The target is a thioredoxin family protein from Bacillota, possibly one domain of it: MAKRKVKRKRKLLYFMASWCGPCKHLREYYFDGLAAVFPGQVDFIDAEREPELARFYKVARIPLIVFLENGKEVKRYDGSQNFGFEEFEKFLMEGEANDNDKKNAENING

The starting binder is a nanobody, numbered sequentially along its chain: QVQLVESGGGLVQPGGSLRLSCAASGITFSYVAMGWYRQAPGKQRELVARSLYRGFTKYADSVKGRFTISRDNDKSTVYLQMNSLKPEDTAVYYCNIRQFKNLNGDPEDSWGQGTQVTVSS

All structures here are computed, and every verdict on binding comes from prediction rather than measurement.

What happens with Y53W/R54V in the binder's CDR2? Tyr53 lies against target Tyr30, Gly33 and Leu34 and hydrogen-bonds to Glu89 and the Tyr29 backbone, while Arg54 touches Val37 and forms a salt bridge with Glu89. The variant is predicted to bind more weakly, and its placement is uncertain. Tryptophan lacks the hydroxyl and valine the charge, so Glu89 may lose both partners.

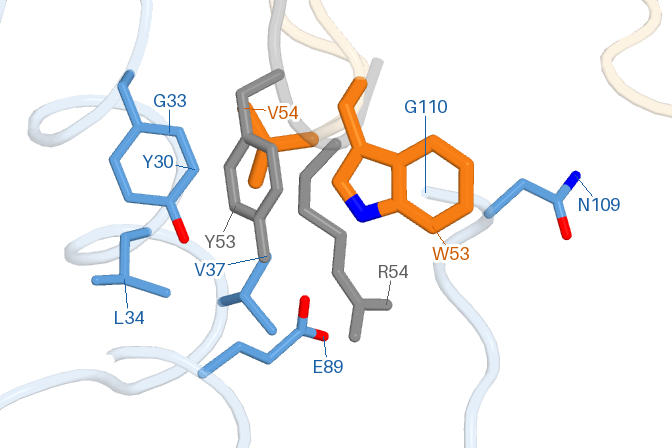
Y53W/R54V overlaid on the earlier pose near target Tyr30, Val37 and Glu89, with old side chains gray, new ones orange and target residues blue. Dashes in these pictures mark polar contacts in a single prediction; only those that persist from model to model count as bonds in the text.

How does L52A/L103N fare? Leu52 in CDR2 rests on target Tyr29, and Leu103 in CDR3 sits among target Leu26, Ile65, Tyr77 and Phe85. Predicted affinity is much lower, with no reliable binding geometry. Alanine covers less surface, and asparagine's polar amide is probably a poor match for such hydrophobic surroundings.

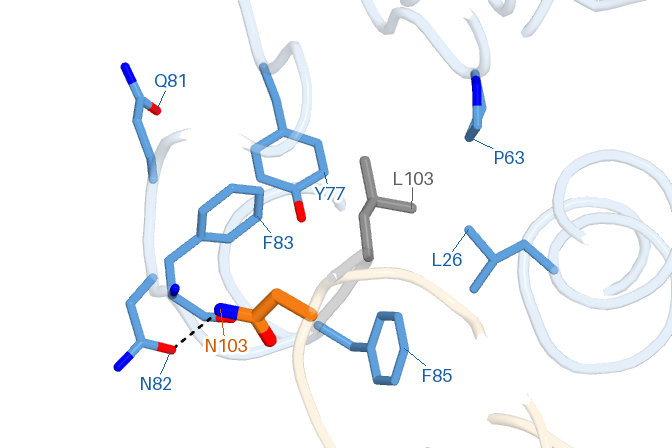
L103N near target Leu26, Tyr77 and Phe85.

Can the CDR2 rings be exchanged for flexible chains, as in Y53R/F56M? Tyr53 covers target Tyr30, Gly33 and Leu34, and Phe56 lies over Gly33 and Ala36. The pair is predicted to be strongly damaging and yields no dependable pose. Glycine and alanine leave a helix surface shallow, which may suit flat rings better.

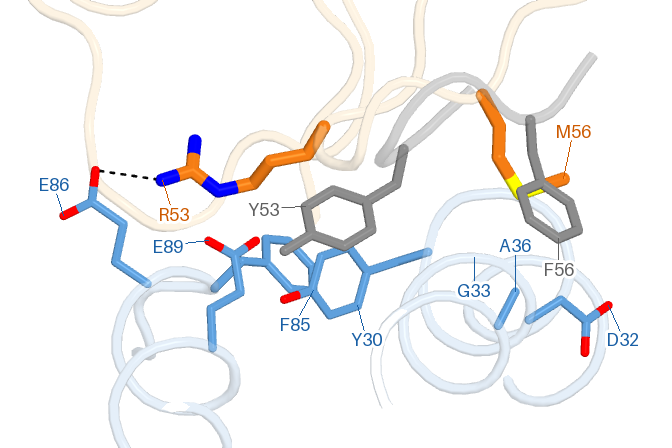
Y53R/F56M near target Tyr30, Gly33 and Ala36.

What about Y31I/Y53D? The binder's Tyr31, in CDR1, touches target Tyr29 and Phe85 and hydrogen-bonds to the Tyr29 backbone, while Tyr53 bonds to Glu89. The variant is computed to be unfavorable, and its contacts cannot be assigned with confidence. Isoleucine offers no side-chain hydrogen bond, and aspartate could repel Glu89.

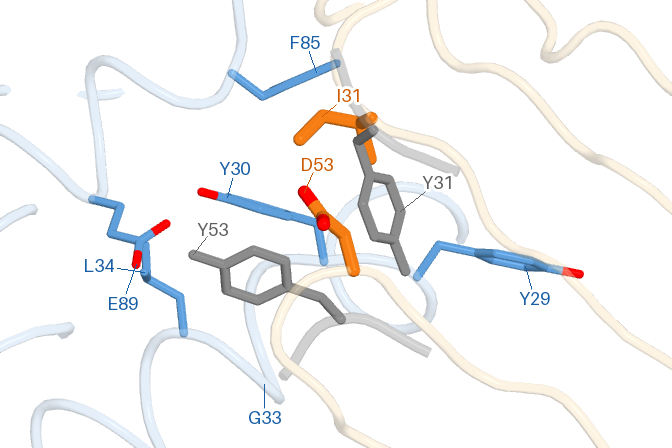
Y31I/Y53D near target Tyr29, Phe85 and Glu89.

Does the aspartate behave differently in Y53D/R54T? Both original residues, Tyr53 and Arg54, engage target Glu89. These mutations are predicted to destabilize the complex greatly, leaving no settled pose. Removing a positive charge and adding a negative one beside a glutamate plausibly turns attraction into repulsion.

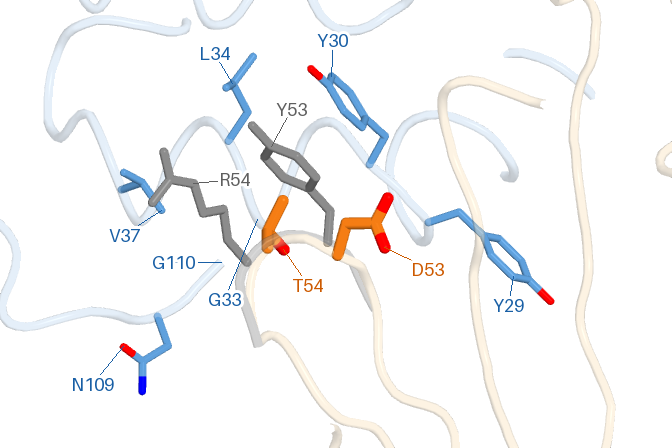
Y53D/R54T overlaid on the earlier pose near target Tyr30, Leu34 and Val37.

What follows from F29S/L52H? The binder's Phe29, in CDR1, has no consistent contact, and Leu52 leans on the target's Tyr29. This variant is predicted to bind more tightly and becomes the baseline. Ser29 also stays clear of the target, but His52 keeps the Tyr29 contact, adds Glu28 and hydrogen-bonds to its backbone. A ring that can both pack and bond may explain the gain, though the serine could help indirectly.

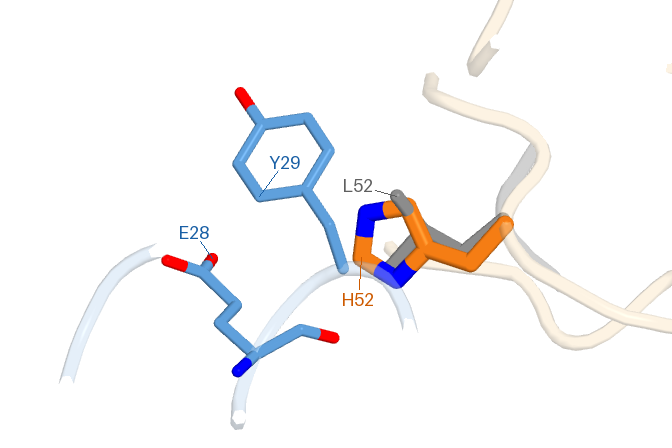
L52H beside target Glu28 and Tyr29.

How does this baseline respond to F100Y/P107Y in CDR3? Phe100 contacts target Tyr29 and Phe85, whereas Pro107 has no regular partner. Predicted affinity is far lower, and the binder's position is unresolved. Losing proline's rigidity could alter the loop, or the hydroxyl at 100 may be poorly accommodated in this setting.

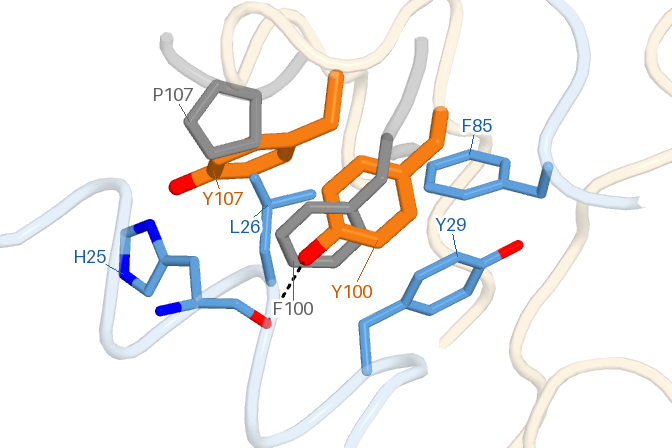
F100Y/P107Y near target His25, Leu26, Tyr29 and Phe85.

And if the pairing is A33P/F100Y? The binder's Ala33, in CDR1, touches target Tyr29, as does Phe100, which also meets Phe85. The combination is predicted to be damaging, with no trustworthy pose. Both mutations enlarge side chains beside the same tyrosine and might crowd it, but no contacts are available to confirm this.

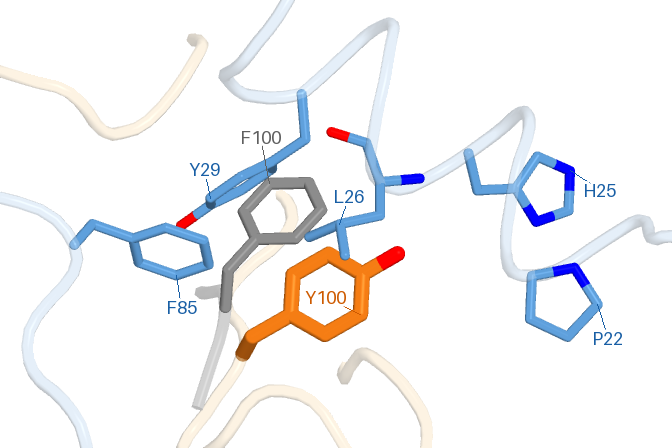
F100Y near target Leu26, Tyr29 and Phe85.

What does A33P/G105A do? Ala33 again starts against target Tyr29, and Gly105 in CDR3 makes no lasting contact. The pair is computed to be highly favorable and is carried forward. Pro33 stays on Tyr29, Ala105 grazes target Pro22, and binder Asp106 and Pro107 now engage target His25. Arg50 loses its hydrogen bond to Tyr29, and Asn104 its packing against Gly79. Both mutations restrict backbone motion, so they may hold the loops in a useful shape.

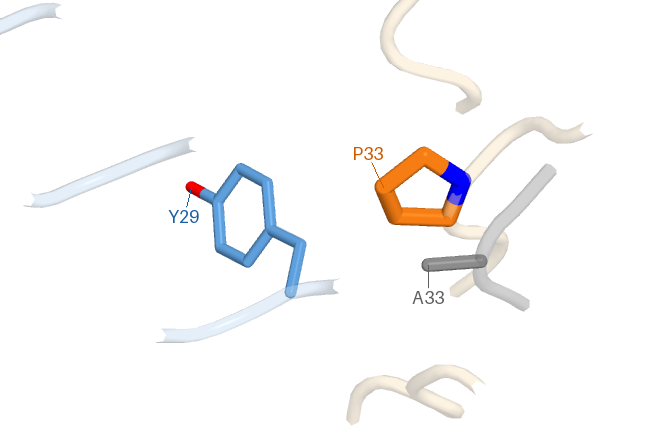
A33P beside target Tyr29.

Is there room for R54Y/F100L? In the new baseline, Arg54 touches target Val37 and pairs with Glu89, while Phe100 nestles among His25, Leu26, Tyr29 and Phe85. The variant is predicted to bind much more weakly and finds no convincing placement. It gives up both a salt bridge and a well-surrounded aromatic ring, and either could matter.

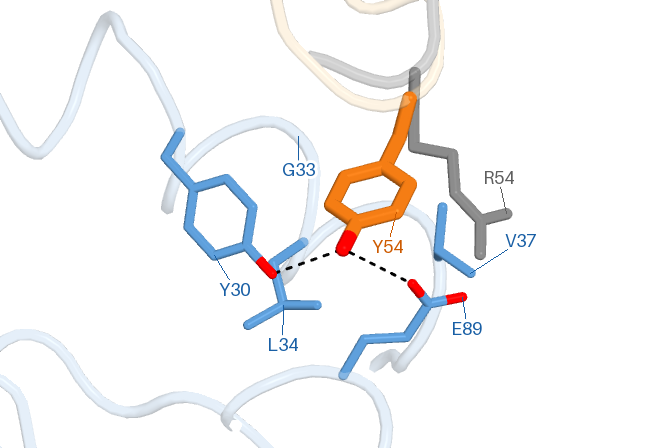
R54Y near target Tyr30, Val37 and Glu89.

Where does Y31H/F100Y lead? Tyr31 now touches target Tyr30 and Phe85 and bonds to the Tyr29 backbone, and Phe100 occupies the patch around Leu26. The mutations are predicted to be advantageous, making this the baseline. The binder shifts: His31 meets Phe85 and Glu86 and hydrogen-bonds to Glu89, while Tyr100 lies against Leu26, Phe83 and Phe85. Binder Ser29 takes over Ser30's hydrogen bonds to Glu86 and the Phe85 backbone, Val32 reaches target Tyr29, and His52 loses its bond to Glu28. F100Y appeared earlier in variants with lower predicted affinity, so its value may depend on its neighbors, here perhaps the smaller His31.

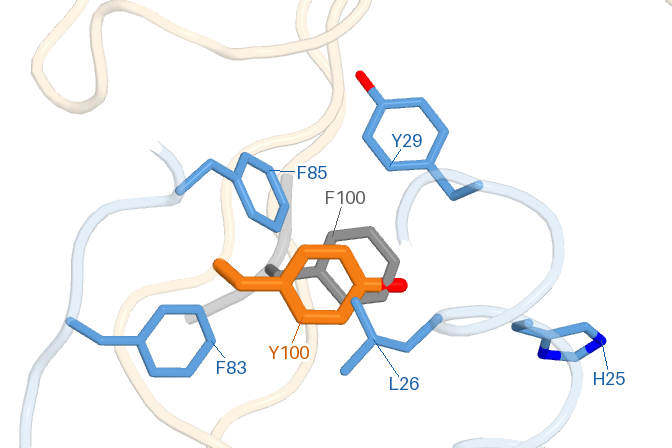
F100Y among target Leu26, Phe83 and Phe85.

Would two leucines serve, as in P33L/Y100L? Pro33 contacts target Tyr29, Tyr30 and Phe85, with a backbone hydrogen bond to Tyr29, and Tyr100 touches Leu26, Phe83 and Phe85. The variant is predicted to destabilize the complex severely, and no clear pose emerges. Leucine is hydrophobic, but has neither proline's constraint nor tyrosine's flat face, so shape probably matters here.

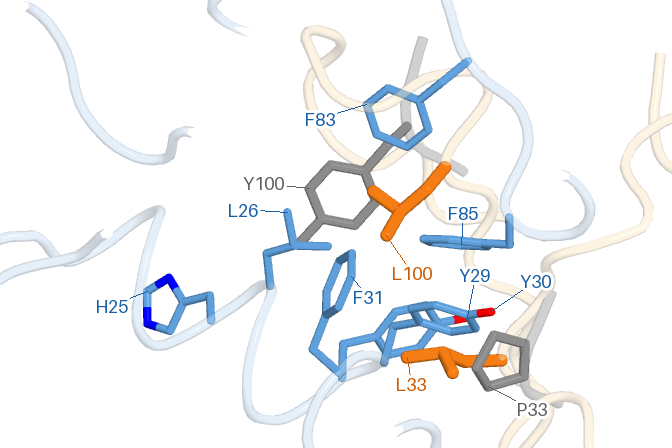
P33L/Y100L overlaid on the earlier pose near target Tyr29, Tyr30, Phe83 and Phe85.

What is the effect of S29K/N104L? Binder Ser29 bonds to target Glu86 and the Phe85 backbone, while Asn104 in CDR3 lies on Gly79 and shares a backbone hydrogen bond with it. Predicted affinity is sharply lower. Lys29 only brushes Glu86, Leu104 touches Gly79 without the bond, and binder His31, Val32 and Asn102 each lose a contact. Lysine's charge seems to suit a glutamate, yet its long chain may be unable to reproduce serine's close-range bonds.

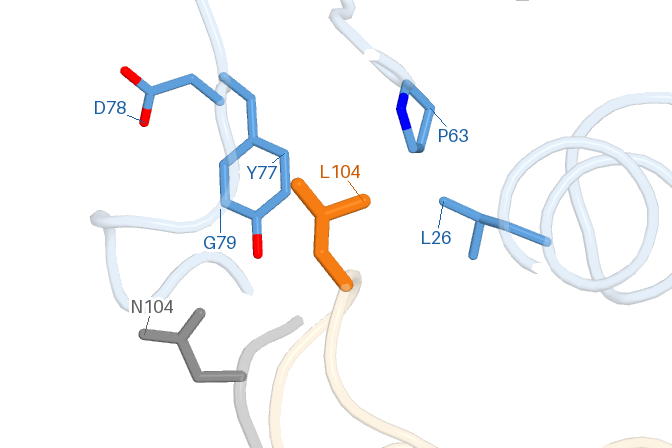
N104L near target Tyr77, Asp78 and Gly79, with the old binder overlaid on the new pose.

How about R54K/Y100H, which keeps a charge and a ring? Arg54 spreads across target Val37, Phe38, Glu89 and Met93, and Tyr100 rests on Leu26, Phe83 and Phe85. The pair is computed to be very unfavorable. Lys54 retains Val37 and the Glu89 salt bridge but loses Phe38 and Met93. His100 trades Phe83 for His25 and Tyr29, and as the pose shifts, Ser29's hydrogen bonds break. Charge alone may not replace arginine's broad packing, though the histidine could also be responsible.

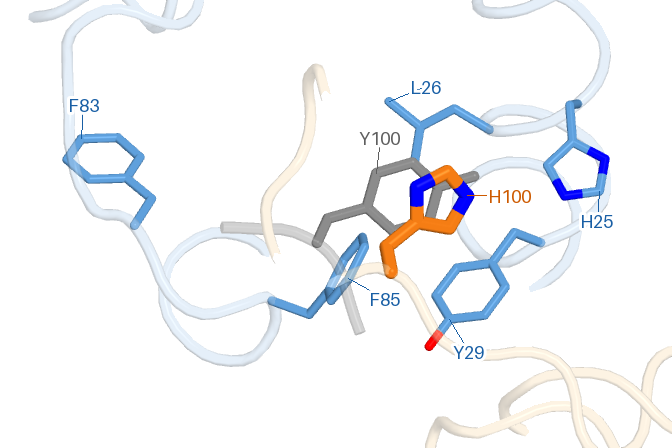
Y100H among target His25, Leu26, Tyr29 and Phe85.

What if position 100 returns to phenylalanine, in P33V/Y100F? Pro33 sits against target Tyr29, Tyr30 and Phe85, and Tyr100 against Leu26, Phe83 and Phe85. This is predicted to be heavily damaging, with no credible pose. Phenylalanine served in earlier baselines, which casts suspicion on the branched valine, but the shifted interface may now need the tyrosine too.

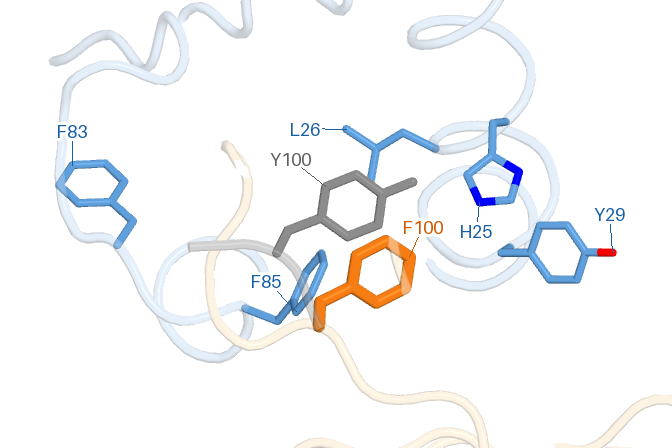
Y100F near target Leu26, Phe83 and Phe85.

What comes of Y53G/L103S? Tyr53 by now only skims target Glu89, while Leu103 fits among Pro63, Ile65, Tyr77 and Phe83 and bonds to Gly79, backbone to backbone. The variant is predicted to bind far more weakly, and its placement is unreliable. Serine probably leaves that hydrophobic pocket unfilled, and glycine may also loosen CDR2.

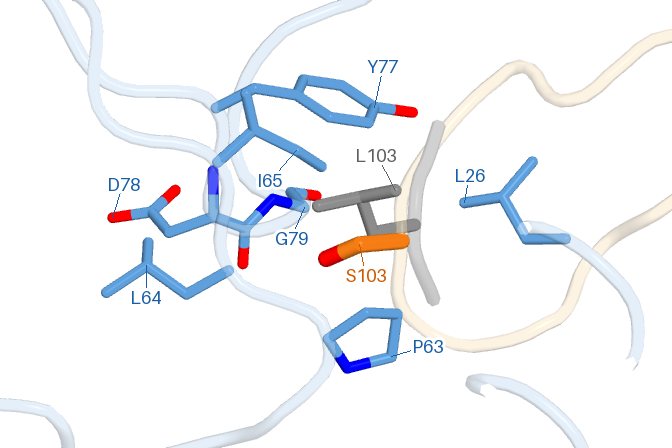
L103S near target Pro63, Ile65, Tyr77 and Gly79.

How does Y53N/N102Y compare? Tyr53 has only its light contact with target Glu89, and Asn102 in CDR3 touches Ser80 and hydrogen-bonds to Asn82. Predicted affinity is markedly lower. Asn53 gains a hydrogen bond to Glu89, and Tyr102 covers Ser80, Gln81 and Asn82 but forms no bond to Asn82. Meanwhile, binder Ser29 and His31 lose contacts with Phe85, and Val32 leaves Tyr29. The local gains seem to come at the expense of CDR1's fit.

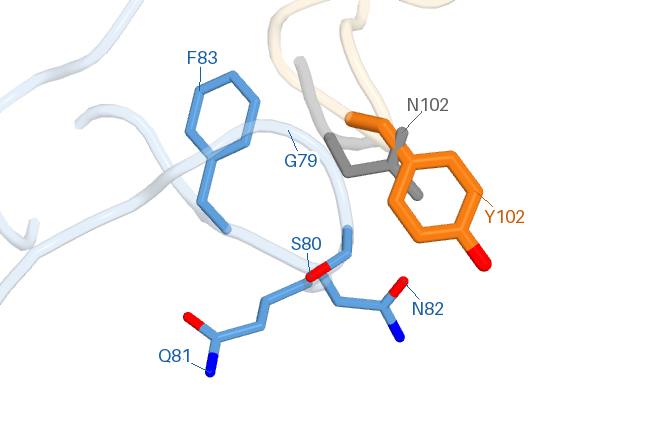
N102Y beside target Ser80, Gln81 and Asn82.

Can tyrosines stand in for arginines, as in R54Y/R98Y? Arg54 pairs with target Glu89 beside Val37, Phe38 and Met93, and Arg98 in CDR3 lies on Tyr29 with a hydrogen bond involving the backbone. The change is predicted to destabilize the complex substantially. Tyr54 bonds to Tyr30 and Glu89 and touches Gly33, Leu34 and Val37, but cannot form a salt bridge. Tyr98 keeps only the packing, and Ser29, His31 and His52 each lose a contact. Neutral rings probably suit this acidic neighborhood less well.

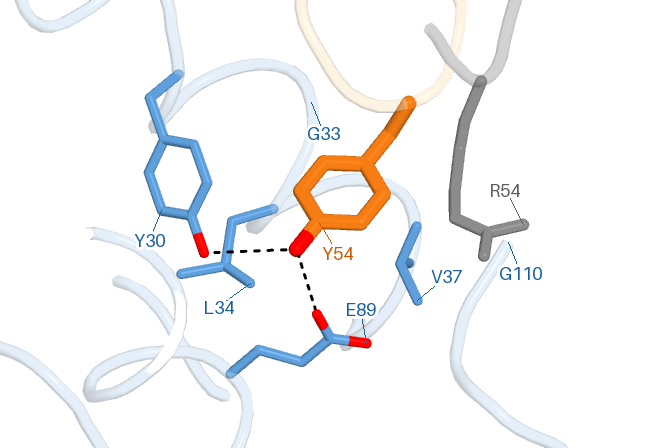
R54Y near target Tyr30, Val37 and Glu89, with the old binder overlaid on the new pose.

What does Y53D/L103F bring? Tyr53 sits at the edge of target Glu89, and Leu103 fills the space between Pro63, Ile65, Tyr77 and Phe83. The variant is computed to be strongly unfavorable, without a well-defined pose. Phenylalanine may be too bulky for the pocket, but aspartate near Glu89 could suffice, since every variant carrying Y53D has lower predicted affinity.

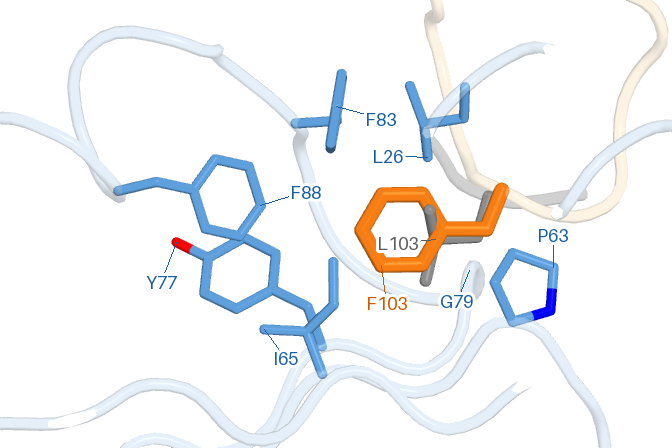
L103F near target Pro63, Ile65, Tyr77 and Phe83.

The best design combines F29S/L52H, A33P/G105A and Y31H/F100Y. It has a confidently modelled interface and is predicted to bind far more tightly than the starting nanobody: QVQLVESGGGLVQPGGSLRLSCAASGITSSHVPMGWYRQAPGKQRELVARSHYRGFTKYADSVKGRFTISRDNDKSTVYLQMNSLKPEDTAVYYCNIRQYKNLNADPEDSWGQGTQVTVSS

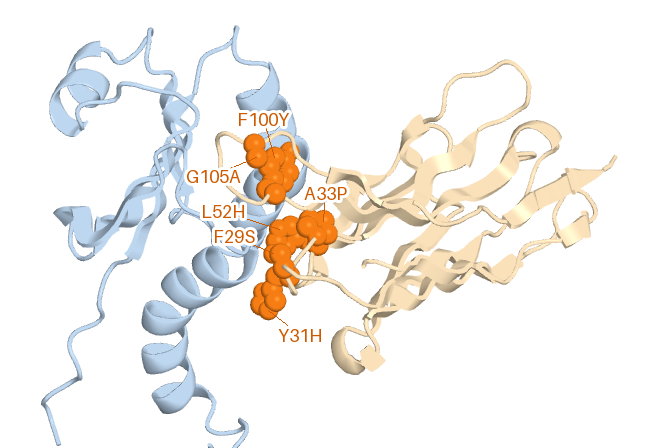
The final complex, with the target pale blue, the binder pale orange and side chains that differ from the start as orange spheres.

The predictions favor a binder that covers the target's exposed aromatic residues with closely fitting shapes. Binder Val32, Pro33 and Arg98 gather around target Tyr29, while His52 meets Tyr30 and Phe56 covers Gly33 and Ala36. An aromatic ring at binder position 100, tyrosine when paired with His31, lies against target Leu26, Phe83 and Phe85. A medium-sized hydrophobic side chain, Leu103, fills the pocket by target Ile65 and Tyr77.

Around this core, the models favor positive or hydrogen-bonding partners for the target's glutamates: Arg50 and Lys58 for Glu28, Ser29 for Glu86, and His31 and Arg54 for Glu89. Binder residues 101 to 104 follow the target loop from Gly79 to Phe83, largely through backbone hydrogen bonds, with a small polar side chain at 102.

The predictions argue against an acid at binder position 53, replacing Arg54, a polar or bulkier residue at 103, leucine at 100, and new contacts that unseat CDR1. Because the mutations come in pairs, each of these preferences for a single position remains an inference.